Mutating a nanobody against the YdaS antitoxin

The starting design was a 126-residue nanobody with no reliably predicted seat on its target, YdaS, the antitoxin of the YdaST toxin-antitoxin system. All structures here, and the binding outcomes drawn from them, were computed rather than measured.

Target: MSNDLLRWRKEATAEEWKSLATLANTSVGYLDQIAYAFRRASPSKASEIETATKNFKNREPVTKESLVFANPRISAA

Starting nanobody: QVQLQESGGGLVAAGGSLRLSCAASGNIFRDFVEGWYRQAPGKERELVASIDTKGSANYADSVKGRFTISRDNAKNTVYLAMASLKPEDTAVYYCAALVSELDDNGEFTDKRYVYWGQGTQVTVSS

Here is the predicted structure of the unmutated complex.
Amino acid sequence: MSNDLLRWRKEATAEEWKSLATLANTSVGYLDQIAYAFRRASPSKASEIETATKNFKNREPVTKESLVFANPRISAA
Amino acid sequence: QVQLQESGGGLVAAGGSLRLSCAASGNIFRDFVEGWYRQAPGKERELVASIDTKGSANYADSVKGRFTISRDNAKNTVYLAMASLKPEDTAVYYCAALVSELDDNGEFTDKRYVYWGQGTQVTVSS
């Protein structure tokens, strides 16, 4: 399963990302960790993030299921 | 760019302990998150533990209470102390870092990069 929050982040402006963190009662750093699979969201935080993404009408919301089952991304470095 | 080098893996009896180290070099700045992942044969790579810039740790449920992640900022090194090891902990362990980009003026951008180490084998017998 892919982490849909990373898709959302890549589509968002920096200001939208900050707004999402505020709406989900968290920080930009915590969201980055979830998006890049350095942390799994708890079920309750996943629900808060899903709900927060629904406030952005021009972008497909992130589902809590995507956040709970996120897999780490492998990159060359 | 950042380079990560793991060490400390090996063969250990069940119930034993190991400590993994991940030394980071290159353009290391304090706004990054480090983590340990593992991959057993035939399985997907999974997050084991991570530690953020504030020192807040996060653990997979399967290792809580047995593994401890810590960071030594002076040495740019992250440790994974593994105790009460079980055969199911057998895997290749990878260090990874989520790093914020710096621009030419030394300011953080909104770009992020993930760097991976080469991996170190941990084998837990009987």
């Amino acid at each position: 399963m892919s982490n849909d929050l990373l898709r959302w982040r890549k589509e968002a402006t920096a200001e939208e990302w900050k707004s999402l963190a505020t709406l989900a009662n968290t920080s930009v750093g915590y969201l980055d960790q979830i998006a890049y699979a350095f942390r799994r969201a708890s079920p309750s935080k996943a629900s808060e993030i899903e709900t927060a993404t629904k406030n952005f009408k021009n972008r497909e919301p992130v589902t809590k299921e995507s956040l709970v089952f996120a897999n780490p991304r492998i990159s060359a470095a | 760019q950042v380079q990560l080098q793991e060490s400390g893996g090996g063969l250990v009896a069940a119930g034993g302990s190991l400590r993994l180290s991940c030394a980071a070099s290159g353009n290391i700045f304090r706004d990054f998150v480090e983590g340990w992942y593992r991959q057993a044969p035939g399985k997907e790579r999974e997050l084991v533990a991570s530690i953020d810039t504030k020192g807040s740790a996060n653990y997979a449920d399967s290792v809580k209470g047995r593994f401890t992640i810590s960071r030594d900022n002076a040495k740019n090194t992250v440790y994974l102390a593994m105790a009460s090891l079980k055969p199911e902990d057998t895997a290749v362990y990878y260090c990874a870092a989520l790093v914020s980009e710096l621009d030419d003026n030394g300011e953080f951008t909104d770009k992020r990069y993930v760097y991976w180490g080469q991996g170190t084998q941990v084998t837990v017998s009987s």

Numbering runs sequentially along each chain rather than by an antibody scheme. Residues belong to the nanobody unless identified as the target's.

Step 1. The set S56T, A97S, L98H and Y115V was predicted to underperform the starting design. It made two neighbouring CDR3 side chains more polar, but neither design docked convincingly, so contacts could not explain the loss.

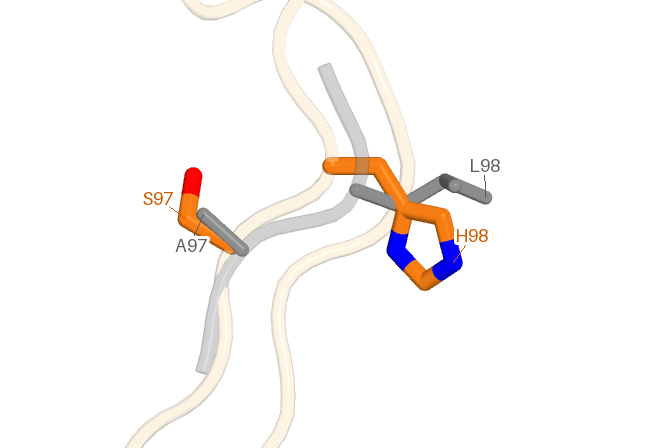
L98H and A97S, with the old binder laid onto the new pose; old side chains are gray, new ones orange and target residues blue, though none is near enough to appear here. Only one of the repeated predictions is pictured each time, with dashes for its possible hydrogen bonds; some don't hold up in repeat predictions, and the text doesn't count them.

Step 2. Benchmarked against the starting design, the N58Q, R112D variant ranked lower for predicted binding. Lengthening a CDR2 amide and reversing a CDR3 charge left the placement uncertain.

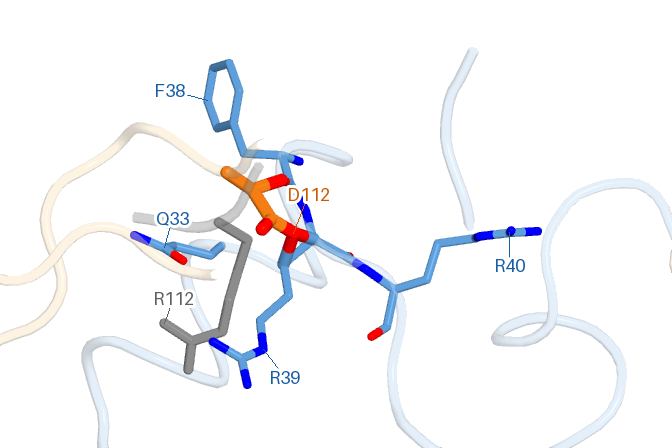
R112D, with the old binder laid onto the new pose, and target Q33, F38, R39 and R40.

Step 3. For E34D, A96I, D110F and R112K, the computed result was a gain over the start, and all four were carried forward. A defined interface appeared. In CDR3, I96 rested on target F38, which D34 in CDR1 grazed. F110 lay against target R9, T13, A14 and W17, and its backbone hydrogen-bonded to that arginine. K112 met target Y36 and formed a salt bridge with target D32, despite the like charge of target R9 nearby. Added hydrophobic surface plausibly suited these aromatic patches, though no mutation was tested alone.

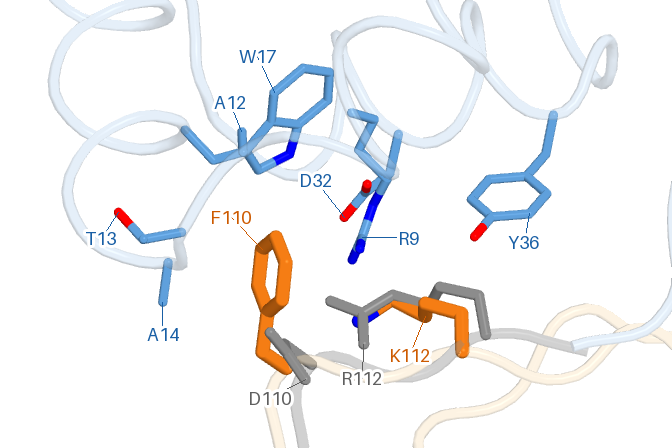
D110F and R112K with target R9, T13, A14, W17, D32 and Y36.

Step 4. D34M with D103G was a large loss for predicted binding. D34 had only brushed target F38, and D103 in CDR3 had no lasting partner, yet the docking became uncertain. Glycine may have loosened the loop, but the contacts gave no answer.

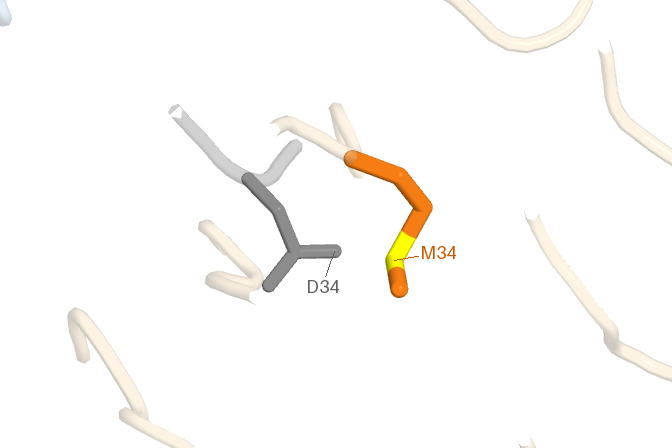
D34M, with no target residue near enough to draw.

Step 5. K54D with F110D fell far short of the best design so far in the predictions, leaving no defined interface. K54 in CDR2 had made no steady contact, whereas F110 had covered the patch around target W17. A small carboxylate would be expected to replace that ring poorly.

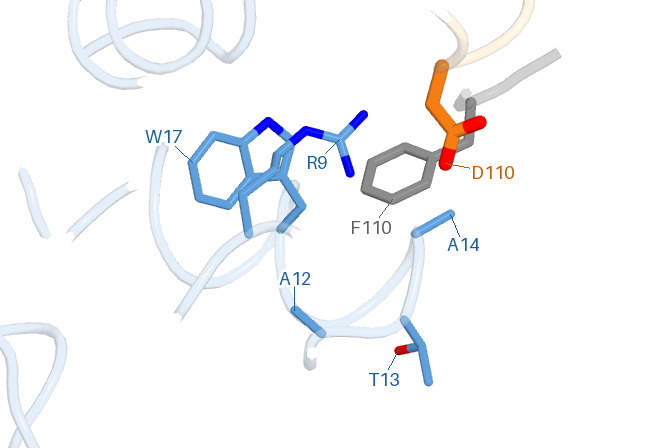
F110D with target R9, A12, T13, A14 and W17.

Step 6. Against the best design so far, the T53S, I96A, F110D, K112R variant ranked lower for predicted binding. T53 in CDR2 had no regular partner. The other mutations restored starting residues at the CDR3 contacts with target F38, W17 and D32, which probably explained why the placement was again unresolved.

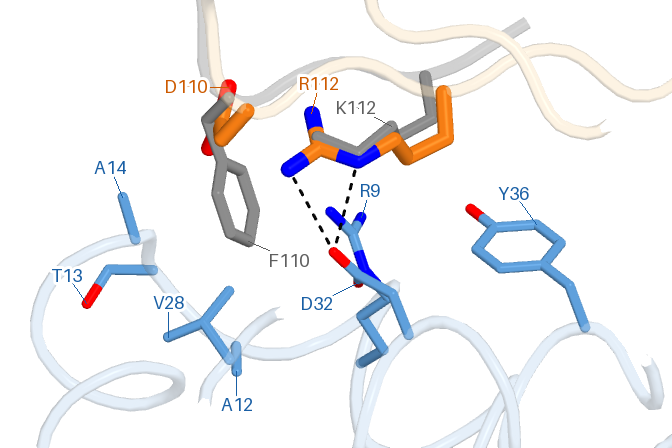
F110D and K112R with target R9, T13, A14, D32 and Y36.

Step 7. For F32K, D52S, L98F and F110L, modelled binding showed a large loss. F32 in CDR1 had lain against target G29, D32 and Q33, with D52 in CDR2 skimming the last, and L98 had touched target Y36 and F38. With the F110 ring also gone, several hydrophobic contacts changed at once, and no dependable arrangement remained.

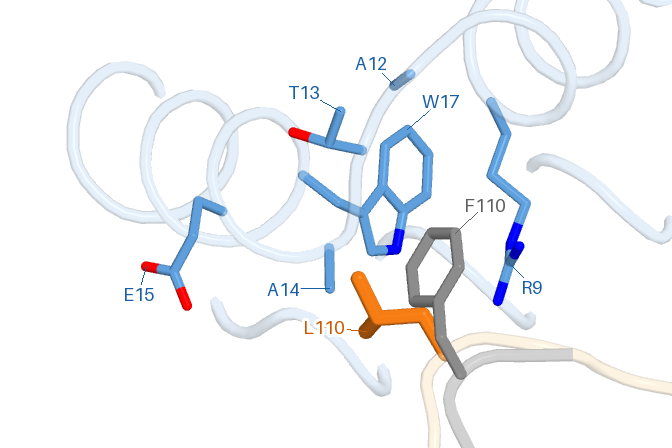
F110L, laid onto the earlier design's pose, with target R9, T13, A14 and W17.

Step 8. G35L with D52T was a heavy loss for predicted binding. G35 in CDR1 had sat just within reach of target F38, and D52 at the edge of target Q33. The variant could not be placed reliably, perhaps because leucine needed room that glycine had left free.

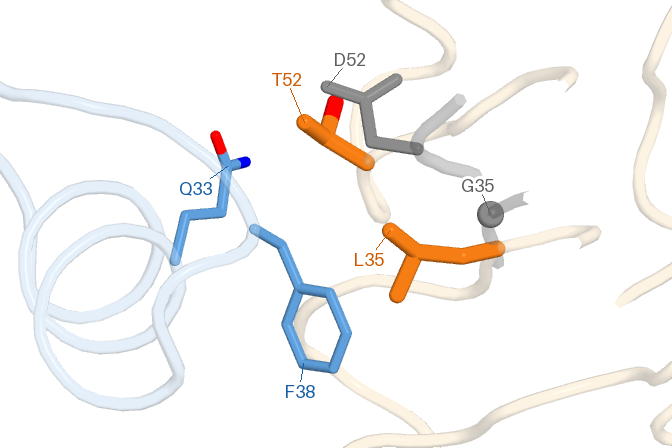
G35L and D52T with target Q33 and F38.

Step 9. The pair V33L and D52Y was predicted to underperform the best design so far by a wide margin. V33 in CDR1 had fitted against target Q33 and F38. Both mutations added bulk near that glutamine, so crowding may have unsettled the docking.

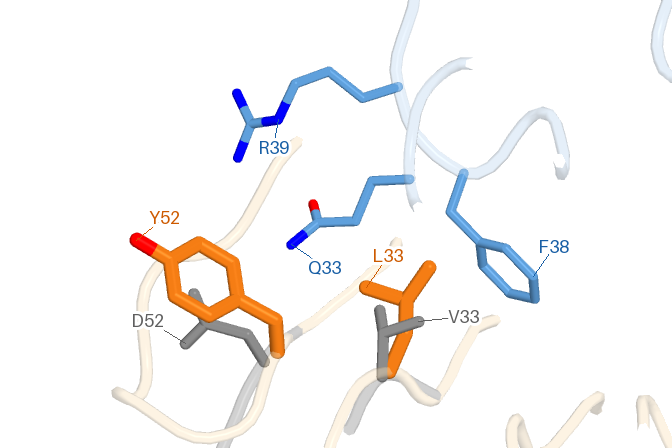
V33L and D52Y, laid onto the earlier design's pose, with target Q33, F38 and R39.

Step 10. Compared with the best design so far, the F32Y, S56R, N58H, K112P variant ranked far lower for predicted binding and had no clear orientation. N58 had leaned on target R39, with S56 close by, so an added arginine risked repulsion. Proline could not keep the salt bridge to target D32, and tyrosine added a hydroxyl to the ring beside target Q33. Any of these could have contributed.

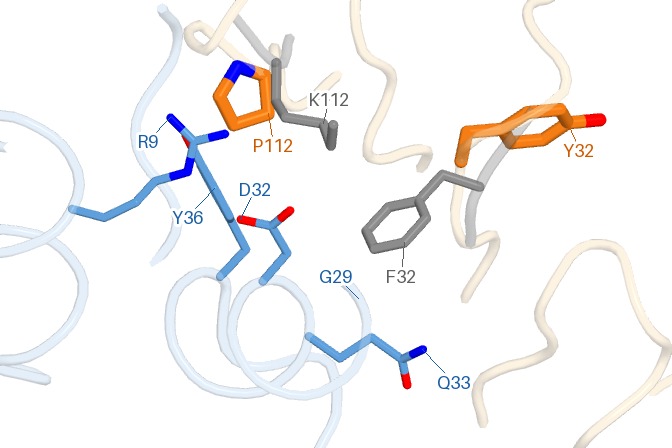
K112P and F32Y, laid onto the earlier design's pose, with target R9, G29, D32, Q33 and Y36.

Step 11. For F32L with F110S, the computed result was a large loss. One ring had covered target G29, D32 and Q33, the other the patch around target W17. The smaller replacements probably offered too little surface, and the interface was no longer defined.

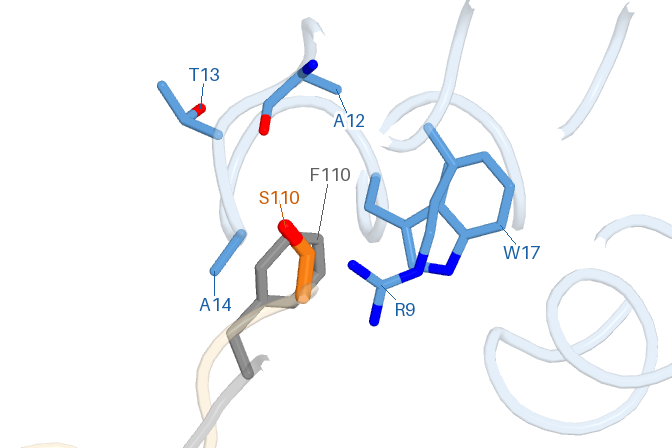
F110S, laid onto the earlier design's pose, with target R9, T13, A14 and W17.

Step 12. I28G with K111E was a gain for predicted binding, and both were kept. Neither position, in CDR1 and CDR3 respectively, touched the target steadily before or after. Elsewhere, K112 now pressed against target D32 and V114 against target F38. The benefit may have been indirect, through loop shape or reduced positive charge near target R9.

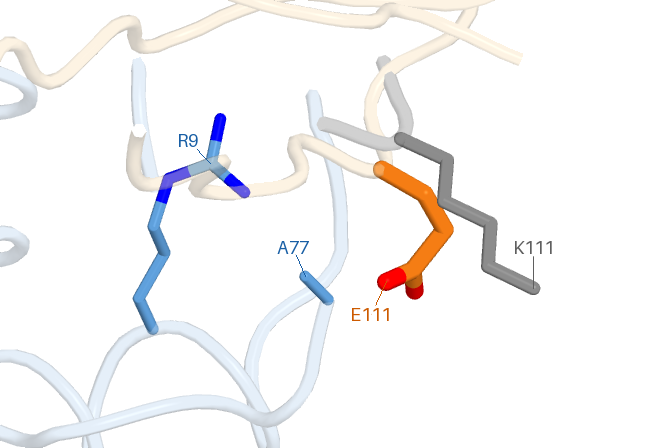
K111E with target R9 and A77.

Step 13. D34S with G35Y was predicted to fall far below the best design so far. Both positions had lightly touched target F38, and the variant found no settled placement. As in step 8, a bulky replacement for G35 may have crowded that ring.

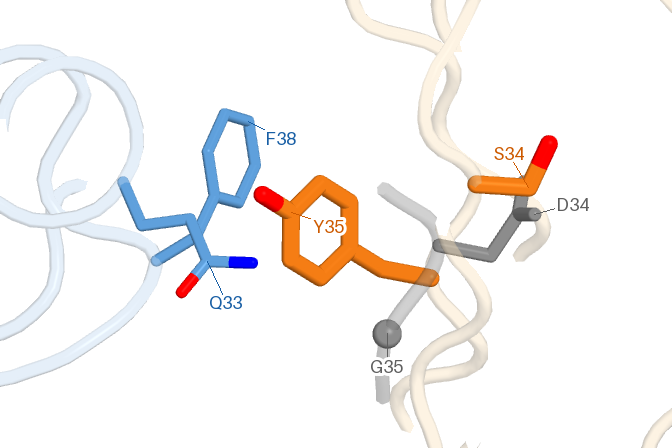
G35Y and D34S with target Q33 and F38.

Step 14. Set against the best design so far, the S50G, L98F variant ranked much lower for predicted binding. S50 in CDR2 had touched target F38 and hydrogen-bonded to its backbone, while L98 had nestled against target D32, Y36 and F38. Losing the hydroxyl, overfilling the leucine's space, or both could explain the uncertain docking.

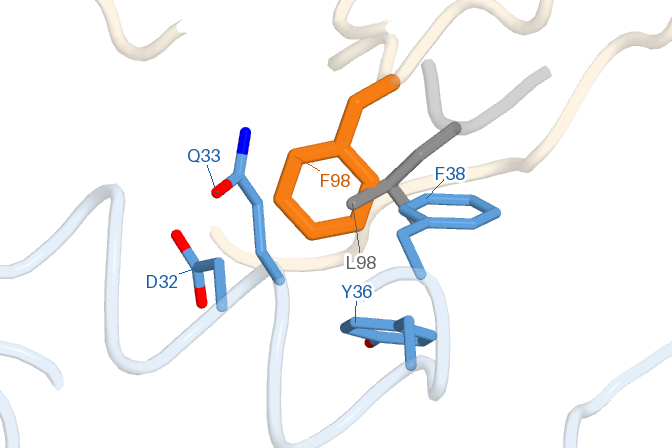
L98F with target D32, Q33, Y36 and F38.

Step 15. For G35K, S50I, D52H and F110L, modelled binding dropped sharply, with no trustworthy complex. The set put a long, charged side chain beside target F38, removed the hydroxyl that bound its backbone, enlarged the residue near target Q33 and took the ring away from target W17. Their effects could not be separated.

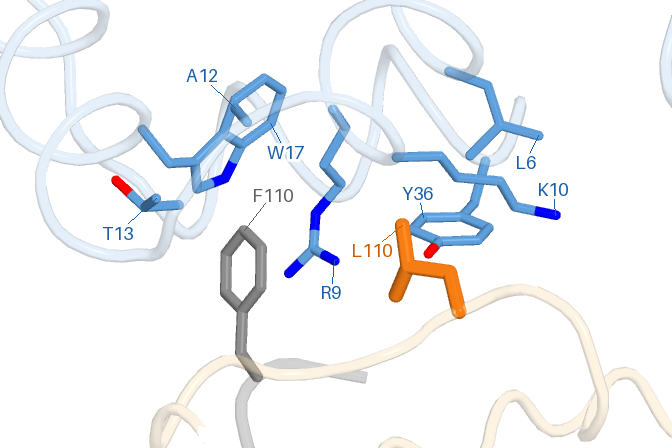
F110L, laid onto the earlier design's pose, with target R9, K10, T13, W17 and Y36.

Step 16. I96A with F110D was a loss for predicted binding, although the complex stayed well defined. A96 still reached target F38, now joined by framework Y37. D110 kept the backbone hydrogen bond to target R9 but lost the packing against target R9, T13, A14 and W17. This suggested that the ring strengthened the interface without being essential for docking.

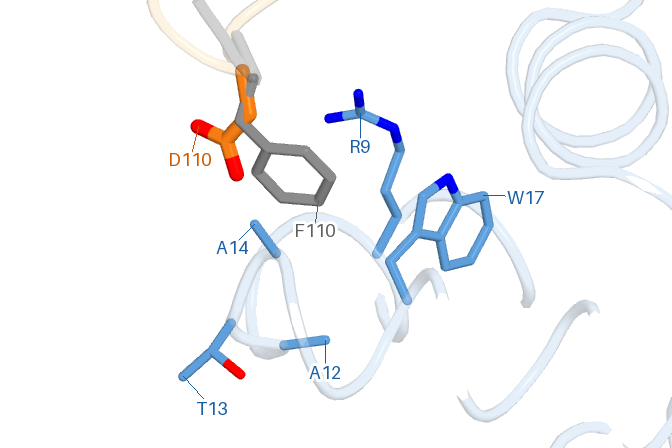
F110D with target R9, A12, T13, A14 and W17.

Step 17. The set D34E, S50V, L98F and F110W greatly underperformed the best design so far in the predictions. Valine could not reproduce the serine's hydrogen bond to target F38, and the side chains at 34 and 98 grew beside the same residue. With no reliable placement, tryptophan's own fit near target W17 remained unknown.

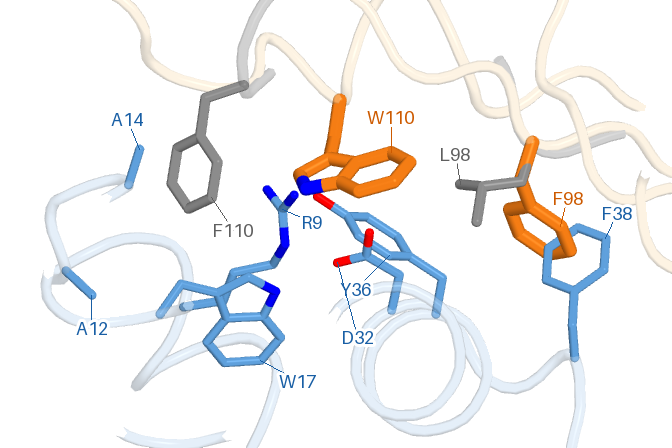
F110W and L98F, laid onto the earlier design's pose, with target R9, W17, D32, Y36 and F38.

Step 18. Benchmarked against the best design so far, the D34M, Y113H variant ranked far higher for predicted binding and was kept. M34 only grazed target F38, as aspartate had, and position 113 in CDR3 stayed without a steady partner. Framework E44 gained a hydrogen bond to target N71. Removing a charge beside an aromatic ring might have helped, but D34M had also been part of the large loss in step 4. The accompanying mutation or the background probably mattered, and the contacts did not explain so large a gain.

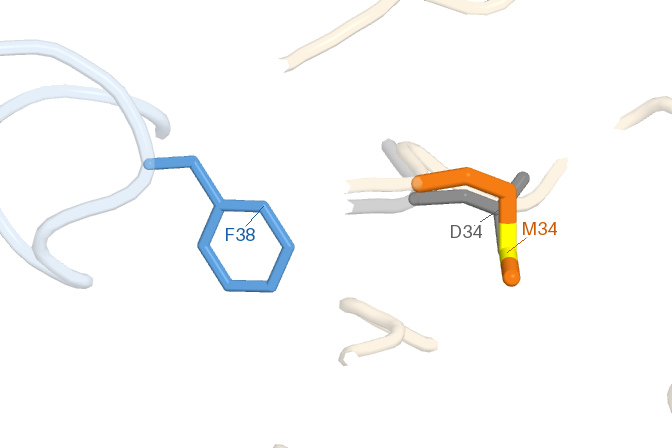
D34M with target F38.

The best design overall came from step 18. It differed from the start by I28G, E34M, A96I, D110F, K111E, R112K and Y113H, and was predicted to bind far better, with a confidently modelled interface.

Final nanobody: QVQLQESGGGLVAAGGSLRLSCAASGNGFRDFVMGWYRQAPGKERELVASIDTKGSANYADSVKGRFTISRDNAKNTVYLAMASLKPEDTAVYYCIALVSELDDNGEFTFEKHVYWGQGTQVTVSS

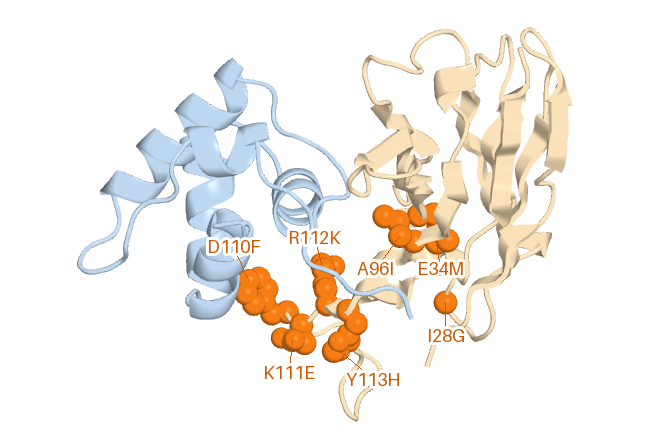
The final complex, with the target pale blue, the nanobody pale orange and side chains that differ from the start as orange spheres.

The predictions favored a hydrophobic cradle for target F38, built from the medium-sized aliphatic side chains V33, L47, I96, L98 and V114, the last two also covering target Y36. Polar groups fastened its rim: Y37 and S50 hydrogen-bonded to the backbone of target A37 and F38, N58 to target R39, and E44 to target N71. They also favored phenylalanine at 110, against target R9 and W17, and lysine at 112, paired with target D32.

The changes to avoid, as inferred from mutations made in groups, were added bulk at 33, 35 or 98, loss of the hydroxyl at 50, and replacement of F32, F110 or K112. In these models the target preferred a binder that enclosed its F38 while leaving the ring room, with an aromatic contact and a salt bridge alongside.